# A nanobody against a helical face of a bacterial monooxygenase

How does a binder grip a surface where exposed charges sit beside small alanines and larger nonpolar side chains? Nonpolar groups need close-fitting cover, while charged groups give up their water only at a cost. That was the problem posed by a largely helical site on an antibiotic biosynthesis monooxygenase from Myxococcota.

Target sequence: MNEEIVWTLDGDIREGKQDELRALLSRASESVESEEAGTLGWEMFLSEDGTKLHALERYADSKAALAHLGGFAKIAKDFMAMVEVTGFAVYGAASEELRAAIADWQPRYHAPFGGFRR

Starting nanobody sequence: QVQLVESGGGLVQAGDSLRLSCAASGRFSIRVTMGWFRQAPGKERERVASINYLAVTIDYADSVKGRFTISRDNAKRTLYLQMNTLKPEDTAVYYCAALDLVGDEYWGQGTQVTVSS

Here is the predicted structure of the unmutated complex.
């Protein structure tokens, strides 16, 4: 039974903030990897012109995703100062609790429909 | 510019029920905690009930346990407080409050609840 939650976040990197954002995300990646066993993947991608961030994040279940949001609070102010979030998509059967927690980001939800992941 | 607007207060008799609503508008980062606070004349503001969305917990003040219920409607972006078996001691201005992921606090202007004997 697949309880995993995947989400993607799109954001515009504010002018002049790419290098600072890279440094923030590097430190955050180390913290997430060491502290969050339930965060199975946390990958940040840059558009070809360097102006947009696309995050791809995978969580063992809804509780793991909630725990990640608690940890993200430590850097959220700095992150939001560098990135304007423009999109947020969620894949999987998110729990009612997770849906409530992320509602303010107006996620586009996608239920499982077919396919597999190794 | 997050705004919180309370409604549903009023004058009622002891034993009556009231339901308070708190409508949220504007763009938040993630809201971590929402709750109801109250302040009676000559007293400090006290927490009545709160929801932590990340820990998935609800807390009530001892004085209201079993009588008050906090709830939410995410589609309407609204927080509720159902107040049953009201007592004169519940008379206060009731405030809706939120704490977001970046640490900012937001407060409504308050709604008066008056419970007569």
């Amino acid at each position: 039974m697949n309880e995993e939650i995947v989400w993607t976040l799109d954001g515009d990197i504010r002018e002049g903030k790419q290098d600072e954002l890279r440094a923030l995300l590097s430190r955050a990646s180390e913290s997430v990897e060491s502290e969050e066993a339930g965060t199975l993947g946390w990958e940040m991608f840059l558009s070809e012109d360097g102006t947009k961030l696309h995050a791809l994040e995978r969580y063992a279940d809804s509780k793991a995703a909630l725990a990640h949001l608690g940890g993200f609070a430590k850097i959220a102010k700095d992150f939001m100062a560098m990135v304007e979030v423009t999109g947020f998509a969620v894949y999987g059967a998110a729990s009612e609790e997770l849906r409530a927690a992320i509602a303010d980001w107006q996620p586009r939800y996608h239920a499982p429909f077919g396919g597999f992941r190794r | 510019q997050v705004q919180l607007v309370e409604s549903g207060g009023g004058l009622v008799q002891a034993g009556d029920s009231l339901r308070l609503s708190c409508a949220a508008s504007g763009r938040f980062s993630i809201r971590v905690t929402m709750g109801w606070f109250r302040q009676a004349p000559g007293k400090e503001r006290e927490r009545v009930a709160s929801i932590n969305y990340l820990a998935v917990t609800i807390d009530y003040a001892d004085s209201v346990k079993g009588r008050f219920t906090i709830s939410r409607d995410n589609a309407k972006r609204t927080l509720y407080l159902q107040m049953n078996t009201l007592k004169p001691e519940d008379t206060a201005v009731y405030y809706c409050a939120a704490l977001d992921l970046v640490g900012d606090e937001y407060w409504g202007q308050g709604t008066q609840v008056t419970v007569s004997s």

All structures and effects on binding described here came from computation, with none measured. Residues are numbered sequentially along each chain, without an antibody numbering scheme.

At the start, the nanobody's CDR1 lay against target Ile102, Asp104 and Trp105. CDR2 met target Leu69, Glu97 and Ala101, and CDR3 covered target Phe72, Ala73, Ala76 and Lys77. In the framework, Arg72 and Asn74 touched target Ala100, and Arg77 formed a salt bridge with target Asp104. Each trial made substitutions in the nanobody and was compared with the baseline, the best design up to that point.

## The three loops on the helices

Trial 1, Leu54Phe/Val102Phe, was expected to reduce affinity sharply. Leu54 in CDR2 had rested on target Leu69, and Val102 in CDR3 on target Ala76 and Lys77. The variant could not be placed reliably on the target. Rigid rings may have been too bulky against these helices, though either substitution could have been responsible.

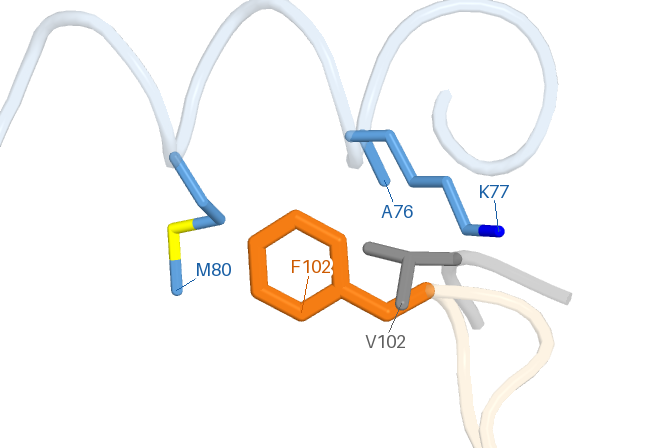
Val102Phe beside target Ala76, Lys77 and Met80, with the old side chain in gray, the new one in orange and target residues in blue. Only one of the repeated predictions is pictured each time, with dashes for its possible hydrogen bonds; the description keeps to bonds found in a majority of the models.

In trial 2, Arg31Tyr/Tyr53His brought a large fall in expected affinity. Arg31 in CDR1 had held target Asp104 through a salt bridge and a backbone hydrogen bond, while Tyr53 in CDR2 covered target Ala101. No dependable binding mode emerged. The pair removed a charge and put a smaller, polar ring beside an alanine, and the two effects could not be separated.

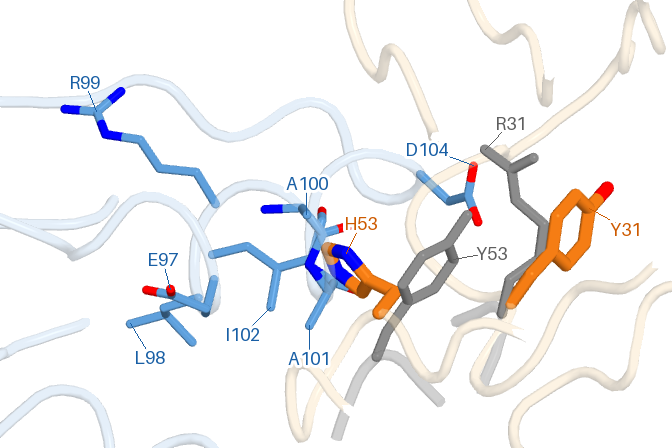
Tyr53His and Arg31Tyr laid onto the earlier design's pose, near target Ala100, Ala101 and Asp104.

Trial 3 combined Ile30Val/Leu54Phe, and expected affinity dropped steeply. Ile30 in CDR1 had leaned on target Ile102 and Trp105, and valine offered a shorter reach. The variant's position was uncertain, as in the earlier trial with Phe54, which cast suspicion on that ring without isolating it.

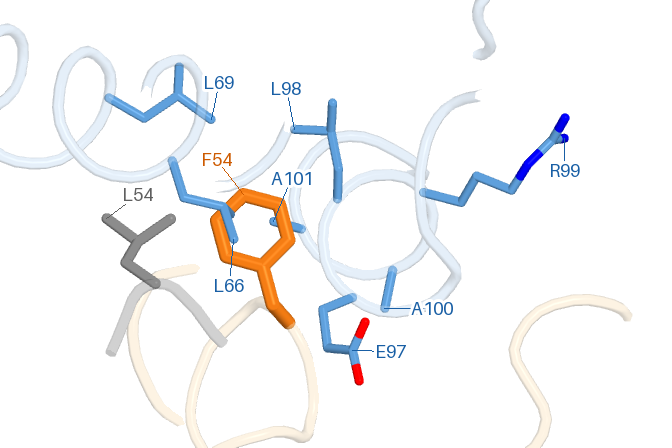
Leu54Phe laid onto the earlier design's pose, near target Leu66, Leu69 and Ala101.

With Val56Asn/Leu101Trp, trial 4 was expected to reduce affinity greatly. Val56 in CDR2 had touched target Glu97, and Leu101 in CDR3 had fitted against target Phe72, Ala73 and Ala76. The complex could not be modelled with confidence. An indole may have overfilled the leucine's space, or a polar amide may have suited position 56 poorly.

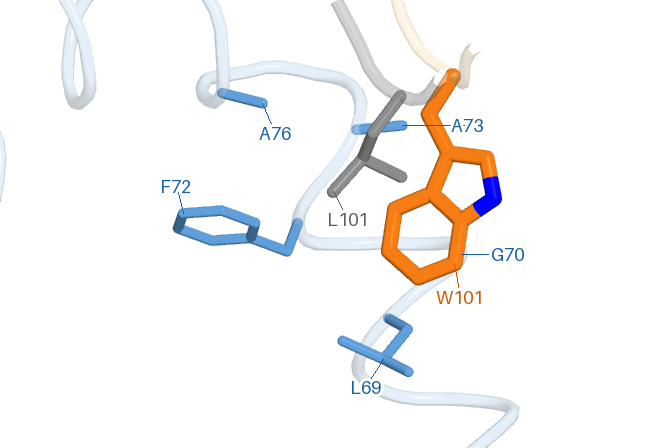
Leu101Trp laid onto the earlier design's pose, near target Phe72, Ala73 and Ala76.

## Around target Asp104 and Ala101

Trial 5 introduced Phe28Arg/Val56Pro, which was expected to enhance affinity and became the baseline. Phe28 in CDR1 had simply lain against target Asp104. Arginine kept that contact and added a salt bridge to it and a hydrogen bond to target Gln106, plausibly a better match for this polar patch. Pro56 still touched target Glu97 and may have stiffened CDR2.

The backbone hydrogen bond to target Asp104 passed from the nanobody's Arg31 to its Ser29. Its Asn74 also reached target Ala103, and its Val102 reached target Met80.

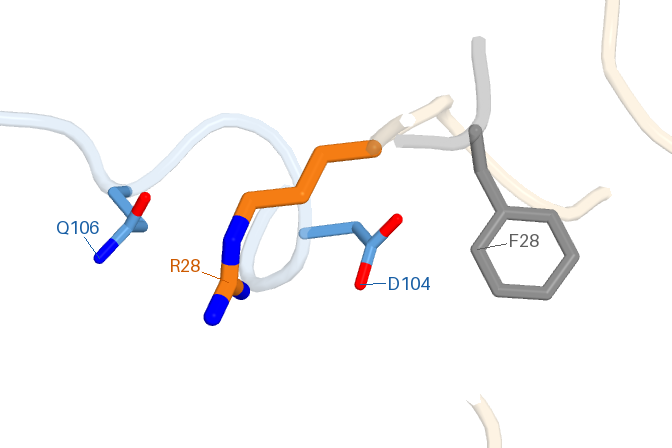
Phe28Arg beside target Asp104 and Gln106.

Arg31Met/Tyr53Phe, in trial 6, was expected to enhance affinity and was carried forward. Without the hydroxyl, Phe53 covered target Ala100 as well as Ala101, a reasonable setting for a nonpolar ring. Met31 only grazed target Ala101. The salt bridges from the nanobody's Arg31 and Arg28 to target Asp104 disappeared, while framework Arg72 formed one. The aspartate could evidently change partners, though neither substitution could be credited alone.

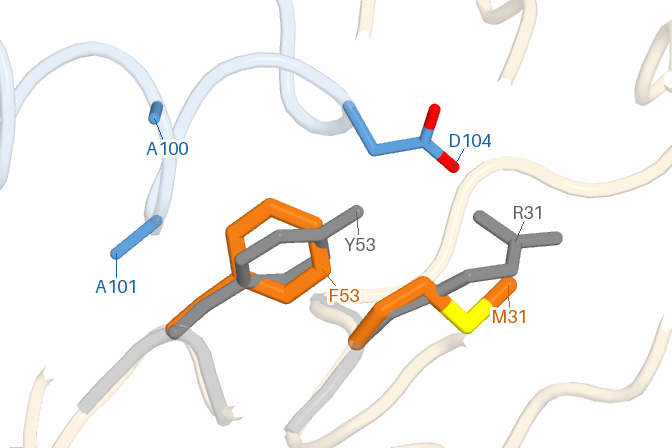
Tyr53Phe and Arg31Met with target Ala100, Ala101 and Asp104.

## The edge of CDR1 and the aliphatic contacts

For trial 7, Arg27Tyr/Val102Ile, expected affinity was much lower. Neither arginine nor tyrosine at CDR1 position 27 made a lasting contact with the target. Ile102 of the nanobody met target Ala76, Lys77 and Met80, just as valine had. The contacts did not explain the loss.

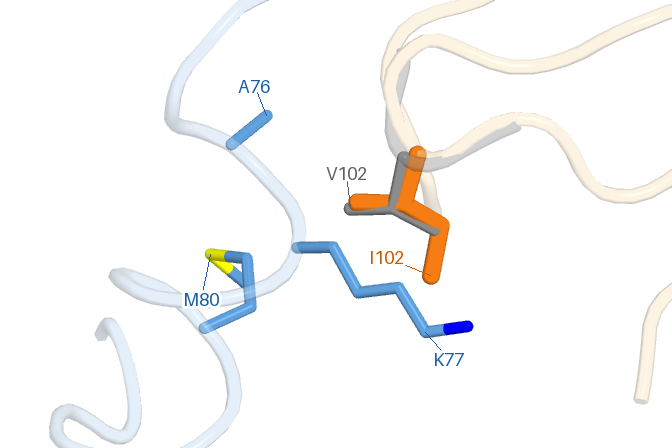
Val102Ile against target Ala76, Lys77 and Met80.

Trial 8 made Ser29Leu/Leu54Gln and was expected to reduce affinity substantially. Ser29 had brushed target Asp104 and Trp105, whereas Leu29 settled on target Met80. The polar Gln54 kept little of leucine's contact with target Leu69.

CDR1 appeared to shift as well. Its Arg28 no longer rested on target Asp104, and its Arg27 gained a salt bridge to target Glu84 and a hydrogen bond to the backbone of target Met80, while approaching the like charge of target Arg14. The new contacts apparently did not repay these costs.

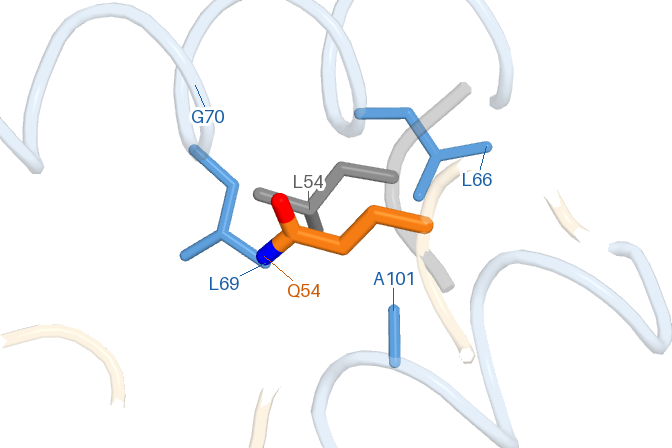
Leu54Gln near target Leu66, Leu69, Gly70 and Ala101.

A large reduction in affinity was expected from Arg27Phe/Leu54Val in trial 9. Phe27 gained a contact with target Asp104, and the shorter Val54 still reached target Leu69, but the salt bridge from framework Arg72 to target Asp104 was lost. The ring may have displaced a better partner for the carboxylate, or valine may have fitted less snugly.

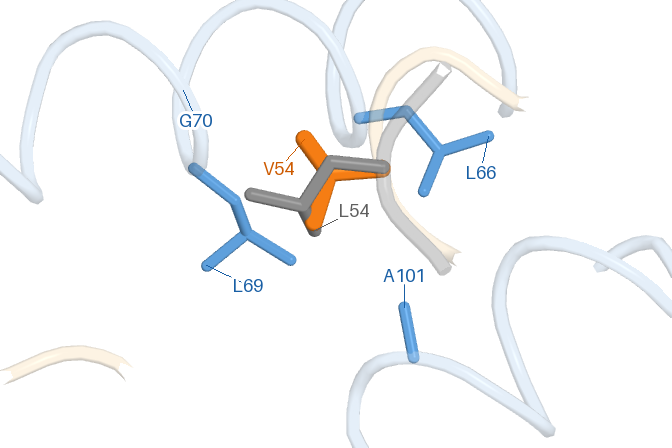
Leu54Val near target Leu66, Leu69, Gly70 and Ala101.

## Target Trp105 and its neighbors

Trial 10 was the single substitution Ile30Pro, expected to enhance affinity, and it became the baseline. Isoleucine had touched target Ile102 and Trp105. Proline kept only the tryptophan, which the nanobody's Leu101 now reached too. Proline rings often sit well against aromatic faces, and the restricted backbone may have helped hold CDR1 in shape.

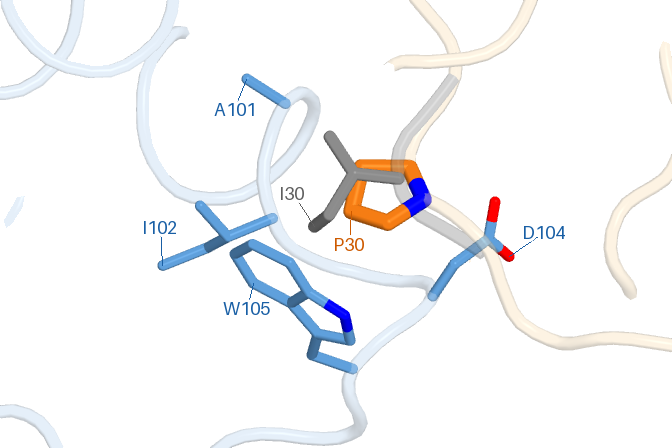
Ile30Pro with target Ala101, Ile102, Asp104 and Trp105.

Leu101Tyr, alone in trial 11, was expected to reduce affinity heavily. Tyrosine met the same target residues as leucine: Phe72, Ala73 and Trp105. The nanobody's Arg28 even regained its salt bridge to target Asp104, and Pro30 touched that residue too. These contacts gave no clear explanation, but together with the earlier tryptophan variant, the result suggested that a large aromatic fitted poorly here.

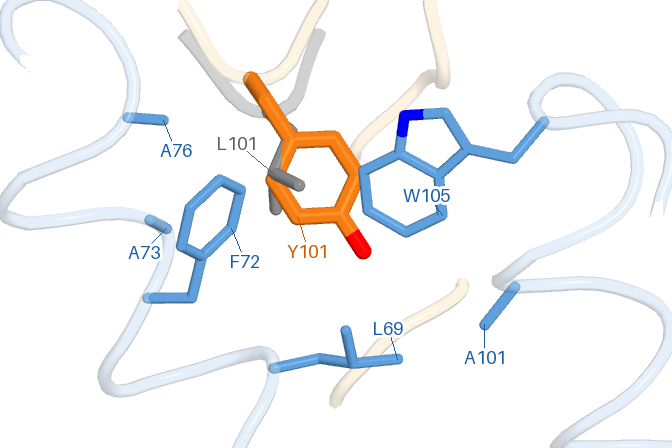
Leu101Tyr among target Leu69, Phe72, Ala73, Ala76 and Trp105.

Trial 12 made Arg28Ile, and expected affinity fell far below the baseline. Isoleucine stayed against target Asp104 but lost arginine's packing and hydrogen bond with target Gln106. Backbone hydrogen bonds appeared from Ile28 to target Trp105 and from Met31 to target Asp104. They seemingly could not replace a long, positively charged hydrogen-bond donor.

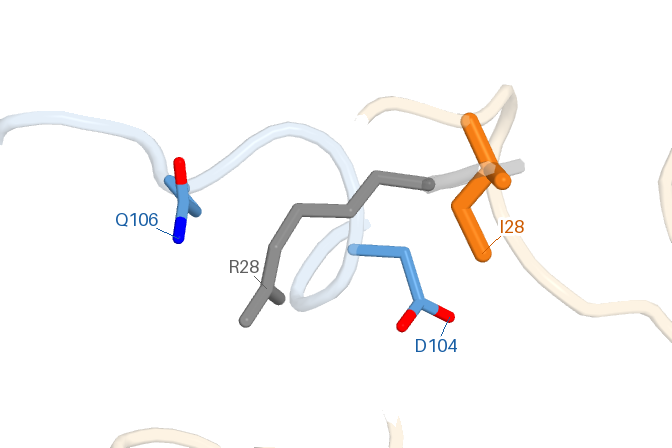
Arg28Ile beside target Asp104 and Gln106.

## CDR2 over the alanine patch

In trial 13, Phe53Leu/Pro56Arg was expected to reduce affinity drastically. Phe53 had covered target Ala100 and Ala101, and Pro56 had touched target Glu97. Although arginine could in principle pair with that glutamate, no reliable arrangement of the complex was found. Losing the flat ring, the rigid proline or both may have unsettled the loop.

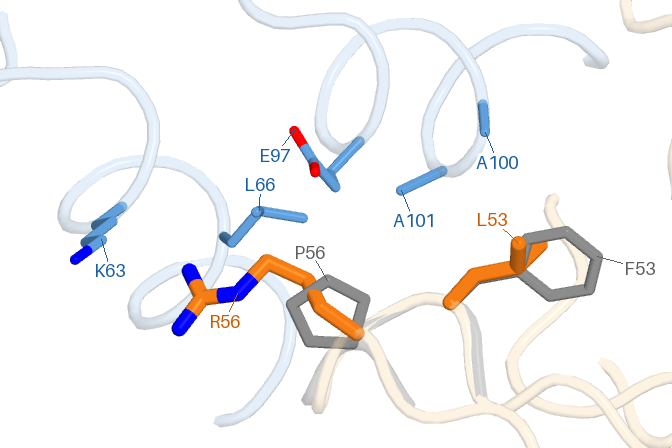
Phe53Leu and Pro56Arg near target Glu97, Ala100 and Ala101.

Trial 14, Phe53Thr/Leu54Gln, gave a steep decline in expected affinity. These neighbors had supplied nonpolar cover for target Ala100, Ala101 and Leu69, and with both made polar, the nanobody's placement was uncertain. Such a surface probably offered the new side chains little in exchange for shedding water.

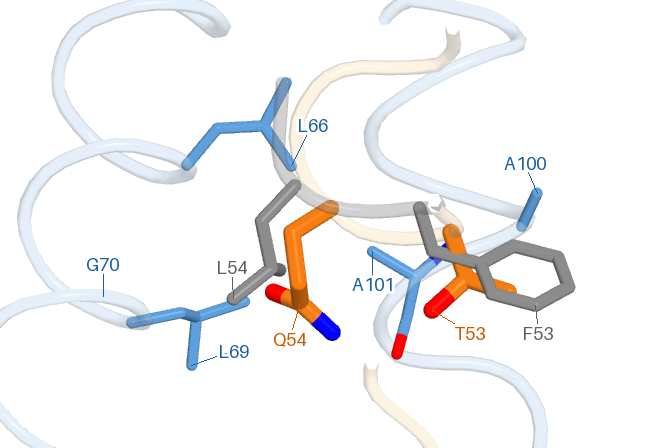
Phe53Thr and Leu54Gln laid onto the earlier design's pose, near target Leu69, Ala100 and Ala101.

## Along CDR1

Arg28Ile/Thr33Asp, in trial 15, was expected to reduce affinity by a wide margin. Ile28 touched target Asp104, Trp105 and Gln106, but lacked arginine's hydrogen bond to the glutamine. CDR1 position 33 had no stable target contact before or after. Because Arg28Ile alone had already produced a large predicted loss, little could be concluded about the aspartate.

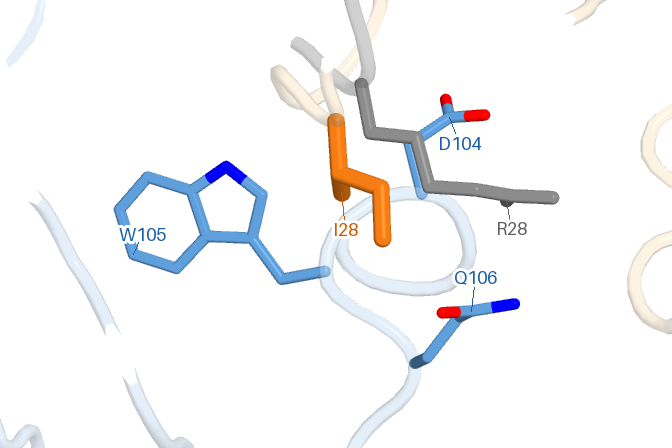
Arg28Ile with target Asp104, Trp105 and Gln106.

With Pro30Val in trial 16, expected affinity dropped considerably. Valine still lay against target Trp105, so the contacts did not account for the change. Since proline had also outperformed isoleucine, its ring shape or backbone restraint probably mattered more than nonpolar bulk.

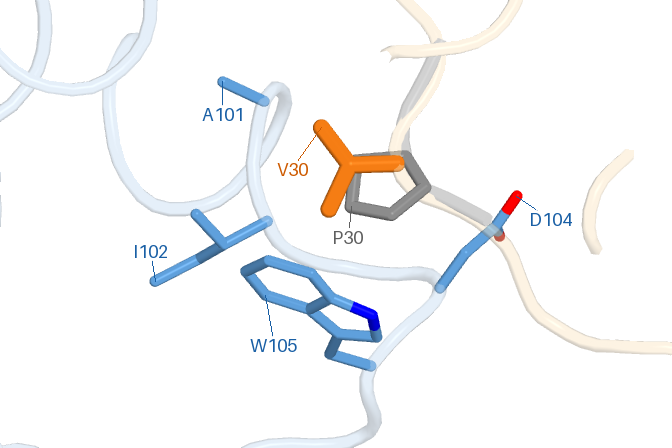
Pro30Val with target Ala101, Ile102, Asp104 and Trp105.

Trial 17 paired Ser29Thr/Thr33Val, which was expected to enhance affinity and was adopted as the baseline. Thr29 only skimmed target Asp104, as serine had, and position 33 remained without a persistent target contact. The added branching at 29 or the lost hydroxyl at 33 may have steadied the loop, but the contacts showed no cause.

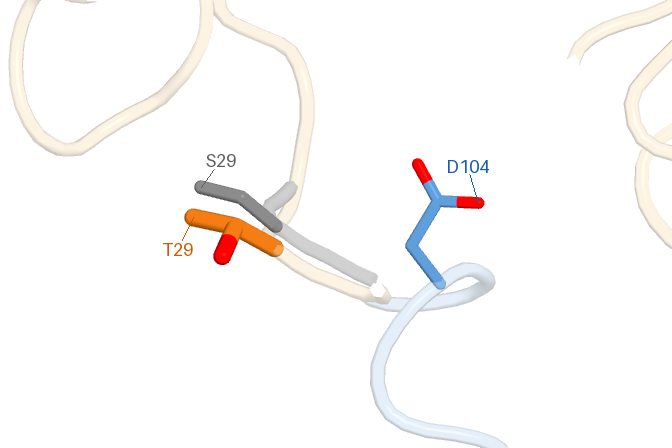
Ser29Thr beside target Asp104.

Trial 18, Arg28Pro, was expected to reduce affinity. Arginine had rested on target Asp104 and Gln106 and hydrogen-bonded to the latter, whereas proline made only glancing contact with target Asp104 and Trp105. Like isoleucine, it lacked the reach and side-chain donors that seemed to suit this spot.

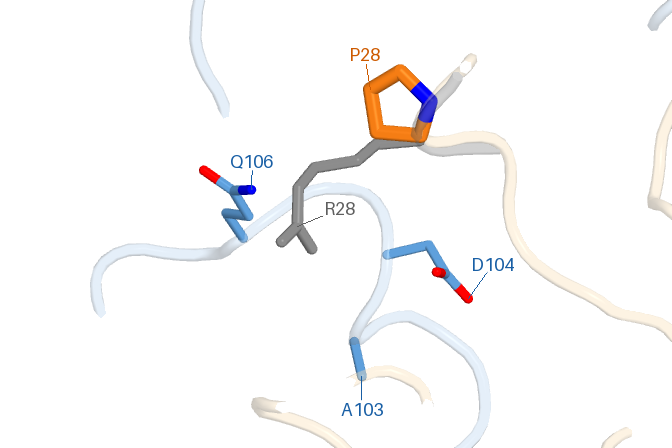
Arg28Pro near target Ala103, Asp104 and Gln106.

## The whole interface

The best design overall came from trial 17 and carried Phe28Arg/Ser29Thr/Ile30Pro/Arg31Met/Thr33Val/Tyr53Phe/Val56Pro. It was expected to have much higher affinity than the starting nanobody, and its interface was modelled with confidence.

Final nanobody sequence: QVQLVESGGGLVQAGDSLRLSCAASGRRTPMVVMGWFRQAPGKERERVASINFLAPTIDYADSVKGRFTISRDNAKRTLYLQMNTLKPEDTAVYYCAALDLVGDEYWGQGTQVTVSS

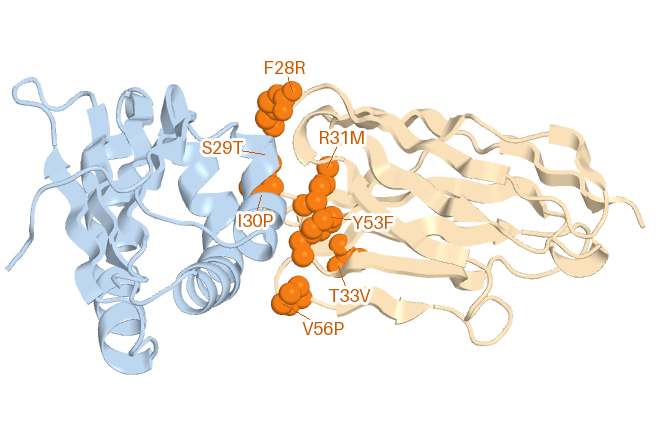
The whole final complex, with the target in pale blue, the nanobody in pale orange and side chains that differ from the start as orange spheres.

At the target's polar edge, the predictions favored arginines. The nanobody's Arg28 lay on target Asp104 and hydrogen-bonded to target Gln106. Framework Arg72 and Arg77 supplied the salt bridges to target Asp104, with Arg72 also bonding to the backbone of target Ala100, and Asn74 resting on target Ala100 and Ala103. These framework positions were never varied.

Elsewhere, the predictions favored closely fitting nonpolar side chains. The clearest cases were proline at nanobody position 30 against target Trp105, and leucine at 101 against target Phe72, Ala73 and Trp105. Evidence from paired substitutions supported Phe53 over target Ala100 and Ala101, Leu54 on target Leu69, Pro56 by target Glu97, and Val102 on target Ala76, Lys77 and Met80. The nanobody's Thr29, Met31 and Val33 came with predicted gains while making little or no contact.

The predictions argued against short nonpolar replacements for the nanobody's Arg28, valine at 30 and large aromatics at 101. Less directly, they disfavored aromatics at 27, polar replacements at 53 and 54, a change of size at 54 and extra bulk at 102. Several variants gained contacts and still lost predicted affinity, so what this target appeared to reward was arginine at its polar edge and the right shape against its helices.